A phenylalanine on a target helix, flanked by aspartates and close to further aromatic residues, was the most distinctive feature of this site. The target was a nucleotidyltransferase family protein from Actinomycetota, possibly a single domain of it, and the binder was an antibody Fv.

Target sequence: MALRLVVDREEIARVCRSRGVKHMRVFGSATGDRFDASRSDVDLLVEFEPGVVDLFDAYFGLKEDLELLFGRQVDLVMADAVRNPYFRAGALATAEELYAA

Starting heavy (HC) and light (LC) variable domains: VH: EVKLEESGGGLVQAGGSMKLSCVASGFDFSKKGMNWVRQSPEKGLEWVAEIQSKRLNYATHYAESVKGRFSISRDDSRSTVYLQMNNLRAEDTGIYYCTRNRFGSPGGFDYWGQGTSVTVSS VL: DIVLTQSPASLAVSPGQRATISCRPSESIIKEIFDMLNWFQQKPGQPPKLLIYAANYLASGVPARFTGSGSGTDFSLNIHPMEEDDIAMYFCQQDLNFPYTFGGGTKLEIK

The two are predicted to dock like this:
């Protein structure tokens, strides 16, 4: 179980602070007790602090850092860039918080 | 200092084979995707192949023009990426550059080697 | 494949003036909020050097007189003020989708 066994909330917090993350949540198949370790991807919903200077570097650097921590591919979705209101509401409703600044 | 150094180029007859090497230093090689990009006067810059980092399971991708003939591989313990080129054609002639992704798969080619020249004679 | 059309093929600019190079992808190259277009400079006998990533982010060590702009399918590299050190070939490149592709290049000269 990557999220339960591999991922330390303190390590996630360190990475998130270094990249200027305001809020980050896990959603989709990786949420809750039924996370299937045989599944390859972790879906994350992320929001960055408004003061981040190089958002491109922050986004891809965060993805890289988290892939190292989780030991698997990470799909980062920017919460404030999602345009489909039904997808956005559904993702927020099922999401579990991993980090808040 | 990030450094990439290609070797193994030269003259080869059409239908022949050649293996290029690129030795990296100055960064954690295992965390970066690596690429080969070639350049010729006729075609300009042309991406050839990518091998992704260990955390992305060393996934490989090829330009259609080389698929089935070229094979990219890496040895993280030697900080080296390779390009095995088989069944070479005249249109494979060019300077072959080793370059890295800024991040895993995407993010631009931020460091390049000096290139190694490959000439395929008919 | 995403085709990148650069224009002009050749450009001569007086020192101190503005050089503008265009790149037009055959389709939109957006990932999330980022336009996945890079700009490279290549001087004779040297490998390409990254100038701009994600359309408008300046690579480390690149002078501020280089600026990138545009979105979707219409991108520009601007050099102002033009200096003799800027004589080179310039290439755009997309890294949204495989195969990664390059523009045909623009030769920049002093007028």

Nothing here was measured: the structures were computed, and every effect rests on a model's assessment of the predicted interface. Numbering is sequential along each chain, and residues without an HC or LC label belong to the target.

In the starting design, LC Phe34, Met36, Tyr53, Ala54 and Tyr57 gathered around target Phe56. HC Phe103 lay along the same helix, while HC Arg55 and Arg102 paired with its acidic residues.

The first variant combined HC Lys31Arg, HC Phe103Gln and LC Tyr57Glu, and was predicted to be affinity-neutral. HC Phe103 had covered Phe56, Asp57, Phe60, Gly61 and Glu64, whereas glutamine only skimmed that area. LC Glu57 gave up the tyrosine's packing and brought a negative charge near Asp54. HC Arg31, like the lysine, grazed Glu64 and Leu68. New contacts, including a hydrogen bond from LC Tyr53 to Asp57, may have offset the losses. The starting sequence remained the working design.

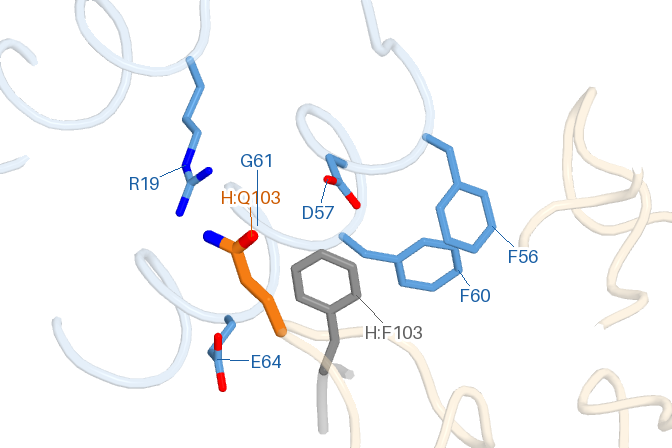
HC Phe103Gln near target Phe56, Asp57, Phe60 and Glu64, with the old side chain gray, the new one orange and target residues blue. The close-ups each come from a single predicted structure, whose polar contacts are dashed; some don't hold up in repeat predictions, and the text doesn't count them.

Predicted binding under LC Phe34Trp was preserved. The larger ring in CDR-L1 kept Leu55, Phe56 and Tyr59 and traded Phe60 for Met78, so this hydrophobic patch seemed to accept either aromatic. Elsewhere, HC Arg55 lost its salt bridges to Glu64 and Glu67. The swap was not kept.

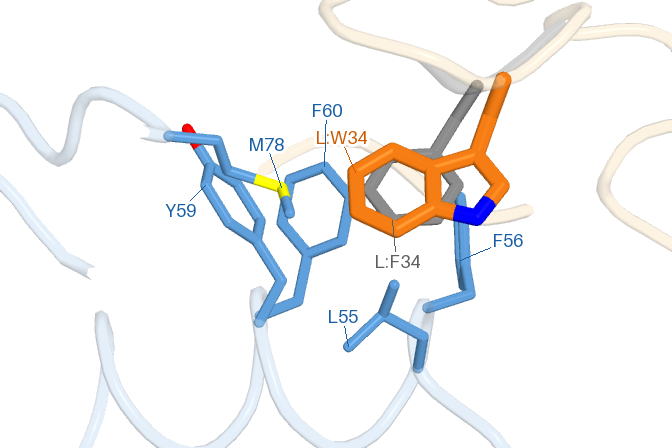
LC Phe34Trp among target Leu55, Phe56, Tyr59, Phe60 and Met78.

With LC Met36Val, the modelled hold on the target was essentially unchanged. Methionine had reached both Phe56 and Phe60, while the shorter valine just brushed Phe56. Those contacts apparently mattered little, but with no gain the methionine stayed.

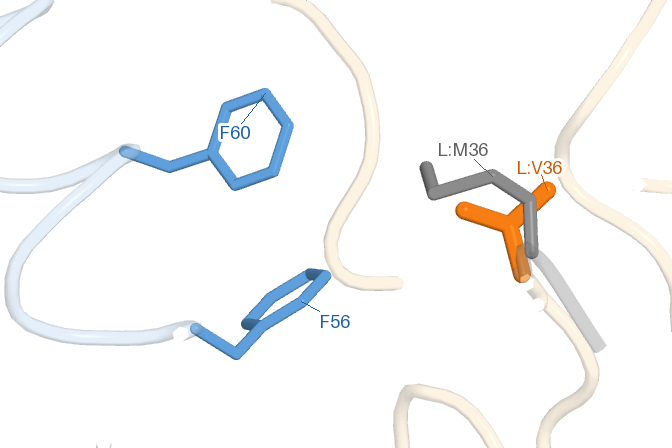
LC Met36Val beside target Phe56 and Phe60.

LC Tyr53Leu appeared to have no real effect on predicted binding. This framework tyrosine had hydrogen-bonded to Asp54 and rested against Phe56. Leucine kept only the Phe56 contact, and HC Lys31 settled against Leu68. The hydrogen bond looked dispensable here, though the swap was not adopted.

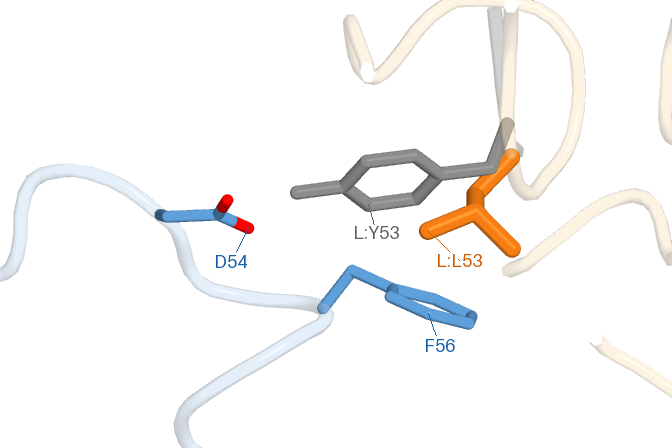
LC Tyr53Leu beside target Asp54 and Phe56.

The variant with HC Lys31Ser, HC Gly104Glu and LC Ala54Val was expected to lose affinity. HC Ser31 lost the lysine's faint contact with Glu64 and Leu68, and LC Val54 still met Phe56. HC Glu104 kept the backbone hydrogen bond to Glu64, but the salt bridge from HC Arg55 to that glutamate disappeared. Removing a positive charge and adding a negative one plausibly suited this acidic helix poorly, although no swap was isolated. All were dropped.

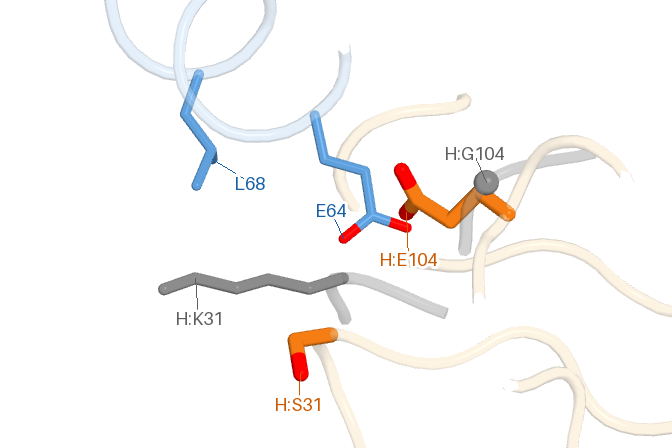
HC Gly104Glu and HC Lys31Ser near target Glu64 and Leu68.

LC Glu32Phe, LC Phe34Tyr and LC Tyr53Phe together were predicted to be strongly affinity-reducing. The model could not place this binder reliably, so only the old contacts offered clues. LC Glu32 had hydrogen-bonded to the Met78 backbone, which a phenylalanine side chain cannot do. The other swaps added a hydroxyl at the hydrophobic patch and removed the one that bonded to Asp54. The cause stayed uncertain, and the working design stood.

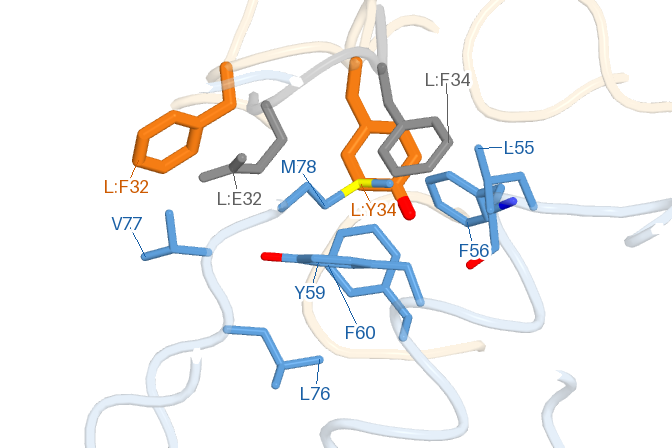
LC Phe34Tyr and LC Glu32Phe, laid onto the earlier design's pose, near target Phe56, Tyr59, Phe60 and Met78.

Computed binding under HC Arg55Lys, HC Phe103Leu and LC Tyr53Leu was impaired. Again no trustworthy pose emerged. LC Tyr53Leu had been tolerated alone, which pointed toward the HC swaps or the combination. Lysine may have reproduced the arginine's bridges to Glu64 and Glu67 poorly, or leucine may have fitted the helix differently from phenylalanine. The variant was set aside.

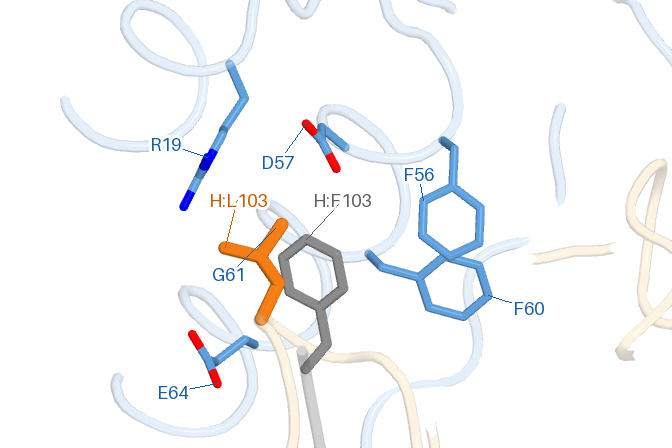
HC Phe103Leu near target Phe56, Asp57, Phe60 and Glu64.

With HC Phe103Ile, the predicted hold on the target tightened. The smaller, branched side chain in CDR-H3 touched only Phe56 and Asp57. Around it, HC Arg55 exchanged its bridge to Glu67 for one to Asp65, HC Leu56 moved against Glu64, and HC Gly104 lost its backbone hydrogen bond. The isoleucine's own contacts did not explain the gain, which may have come from the HC loops reseating. This became the working design.

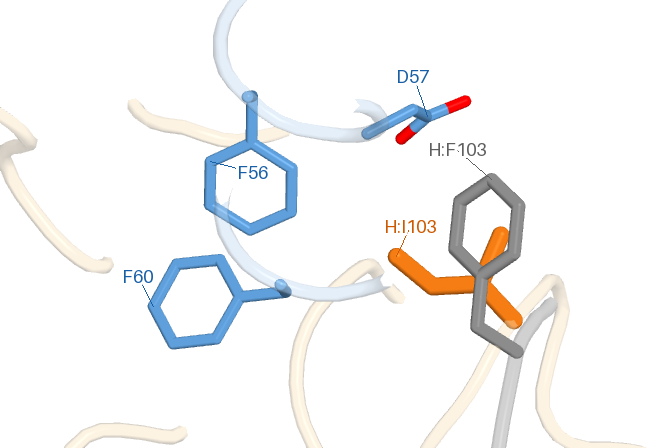
HC Phe103Ile beside target Phe56, Asp57 and Phe60, with the old binder laid onto the new pose.

HC Leu56Asp, LC Ala54Val and LC Tyr57Asp appeared to impair predicted binding severely. The pose was too uncertain to read. HC Leu56 had lain against Glu64 and LC Tyr57 against Asp54 and Phe56, so both new aspartates risked repulsion from target acids. LC Val54 also added bulk beside Phe56. None was carried forward.

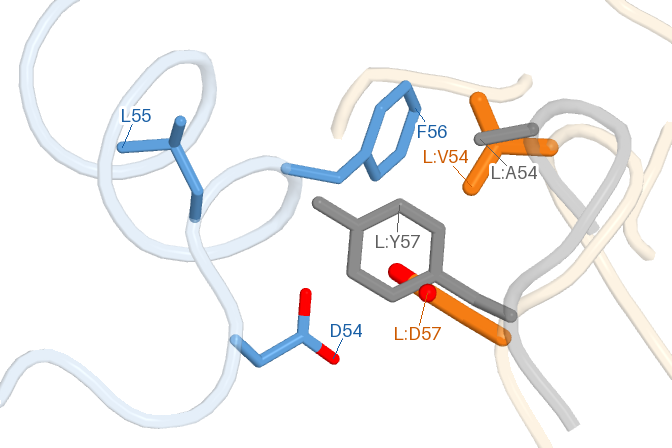
LC Tyr57Asp and LC Ala54Val near target Asp54, Leu55 and Phe56.

The variant carrying HC Arg55His, LC Tyr53Leu and LC Tyr57Phe was expected to bind more weakly. Histidine, shorter and mostly uncharged, touched Glu67 and Leu68 but lost the arginine's bridges to Glu64 and Asp65. Both LC replacements kept Phe56 and let go of Asp54, and HC Ile103 left the helix. New contacts, including a bridge from HC Lys32 to Glu64, apparently did not compensate, and the variant was discarded.

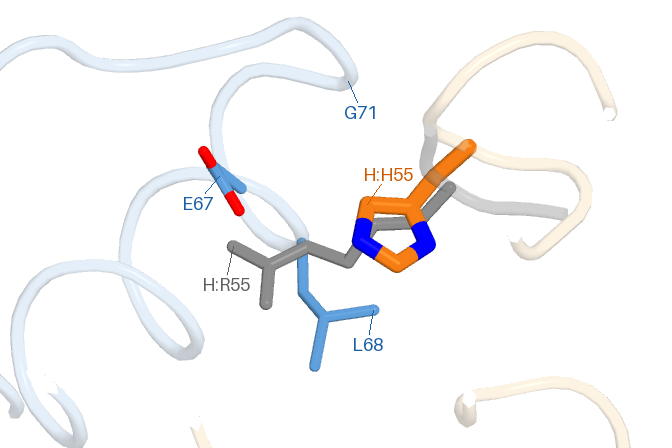
HC Arg55His near target Glu67 and Leu68, with the old binder laid onto the new pose.

LC Tyr57Phe alone was computed to be affinity-reducing. The CDR-L2 ring still lay against Asp54 and Phe56, so the contacts did not account for the cost of removing its hydroxyl. This swap might also have contributed to the preceding loss. Tyrosine stayed.

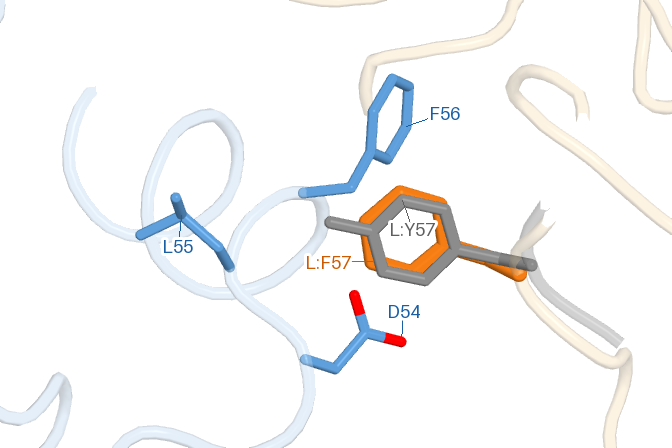
LC Tyr57Phe beside target Asp54, Leu55 and Phe56.

Predicted binding under HC Leu56Lys, HC Pro106Tyr and LC Glu32Asp was improved. HC Lys56 replaced a nonpolar contact with Glu64 by a salt bridge to Glu67. Where proline had touched Phe56 and Phe60, HC Tyr106 met Phe60 and Lys63 and hydrogen-bonded to Glu67. The shorter LC Asp32 kept the bond to the Met78 backbone, adding a hydrogen bond to Tyr59 and contact with Val77. HC Ser105 also gained hydrogen bonds to Glu64, while HC Arg55 lost Asp65. Any of the swaps could have helped, and all entered the working design.

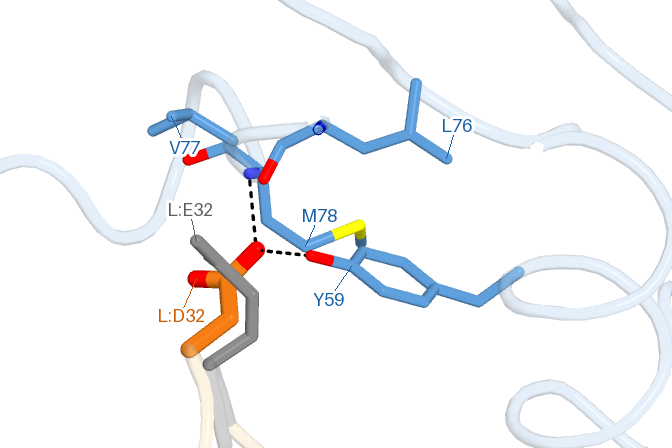
LC Glu32Asp beside target Tyr59, Val77 and Met78.

With HC Tyr106Asp, LC Phe34Trp and LC Tyr57Phe, the modelled hold loosened sharply. HC Asp106 made no lasting contact, forfeiting Phe60, Lys63 and Glu67, and HC Ile103 slipped off Phe56 and Phe60. LC Trp34 kept the phenylalanine's partners, while LC Phe57 lost Asp54. An acid replacing a ring near Glu67 was a plausible cause, but LC Tyr57Phe had already carried a cost alone. The working design was retained.

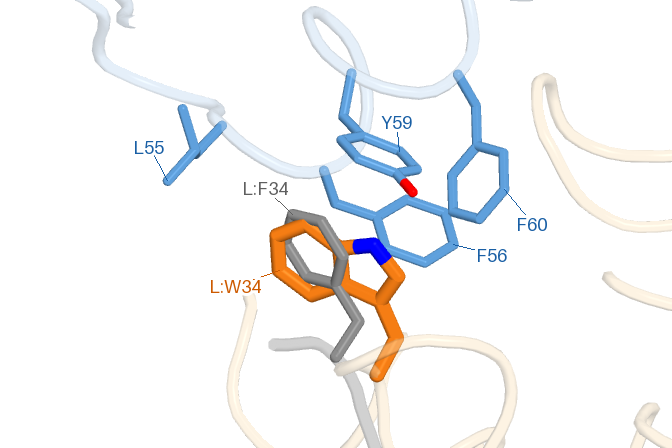
LC Phe34Trp among target Leu55, Phe56, Tyr59 and Phe60.

HC Gly104Lys appeared to impair computed binding. Glycine had only grazed Glu64. Lysine lay against it and bridged to Asp65, but also approached the like-charged Arg19. Meanwhile HC Ser105 lost its backbone hydrogen bond to Glu64, and HC Tyr106 its bond to Glu67. Since glutamate here had also belonged to a weaker variant, the loop may have needed glycine's small size or flexibility. Glycine was kept.

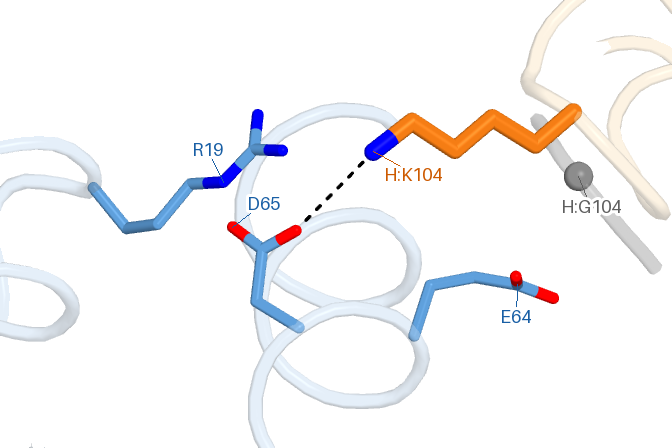
HC Gly104Lys near target Arg19, Glu64 and Asp65.

The HC Ser105Arg variant was predicted to gain affinity. Serine had hydrogen-bonded to Glu64, yet arginine found no stable partner. HC Ile103 also lost Phe56, and HC Tyr106 lost Lys63 and Glu67. The contacts did not explain the result, though longer-range attraction to the acidic helix was one possibility. The swap was kept.

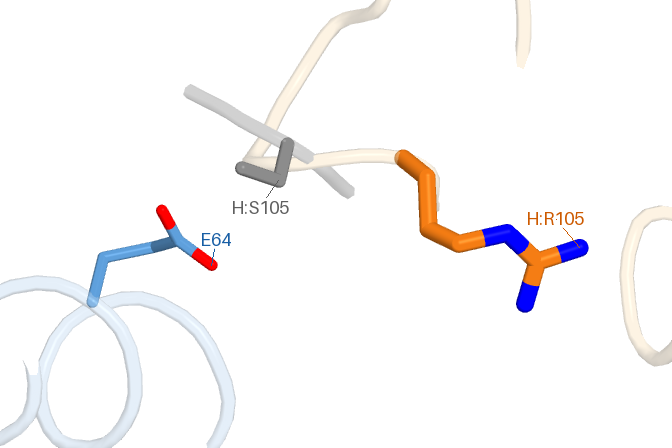
HC Ser105Arg near target Glu64.

That variant was the best overall, with a confidently modelled interface and far better predicted binding than the start. It carried HC Leu56Lys, Phe103Ile, Ser105Arg and Pro106Tyr, together with LC Glu32Asp.

Final sequences: VH: EVKLEESGGGLVQAGGSMKLSCVASGFDFSKKGMNWVRQSPEKGLEWVAEIQSKRKNYATHYAESVKGRFSISRDDSRSTVYLQMNNLRAEDTGIYYCTRNRIGRYGGFDYWGQGTSVTVSS VL: DIVLTQSPASLAVSPGQRATISCRPSESIIKDIFDMLNWFQQKPGQPPKLLIYAANYLASGVPARFTGSGSGTDFSLNIHPMEEDDIAMYFCQQDLNFPYTFGGGTKLEIK

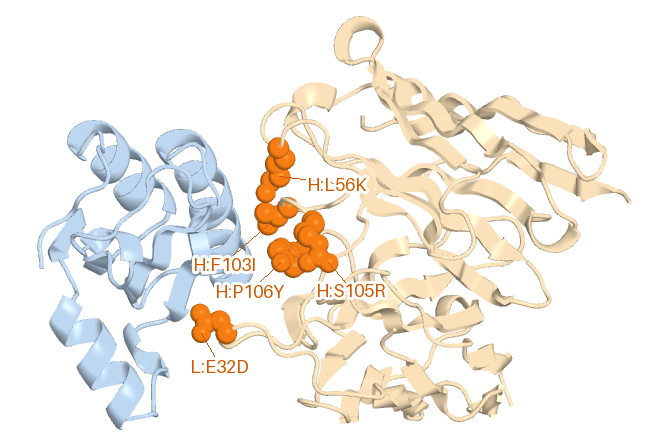
The whole final complex, with the target pale blue, the binder pale orange and side chains that differ from the start as orange spheres.

The predictions favored a binder that covered the target's aromatic patch and met its acids with positive charge. Around Phe56, Tyr59 and Phe60, that meant an aromatic at LC 34, tyrosine rather than phenylalanine at LC 57, and isoleucine rather than phenylalanine at HC 103. Tyrosine at HC 106 and aspartate at LC 32, the latter bonding to Tyr59 and the Met78 backbone, were favored as part of a group. LC 36 and LC 53 each tolerated an aliphatic replacement.

Along the acidic face, the favored design paired HC Arg55 and Lys56 with Glu64, HC Lys56 with Glu67, and HC Arg102 with Asp57, and had arginine at HC 105 without a fixed partner. The predictions argued against a long side chain at HC 104 and, on evidence from combined swaps only, against replacing HC Arg55, putting acids at HC 56 or HC 106, or placing a nonpolar ring at LC 32.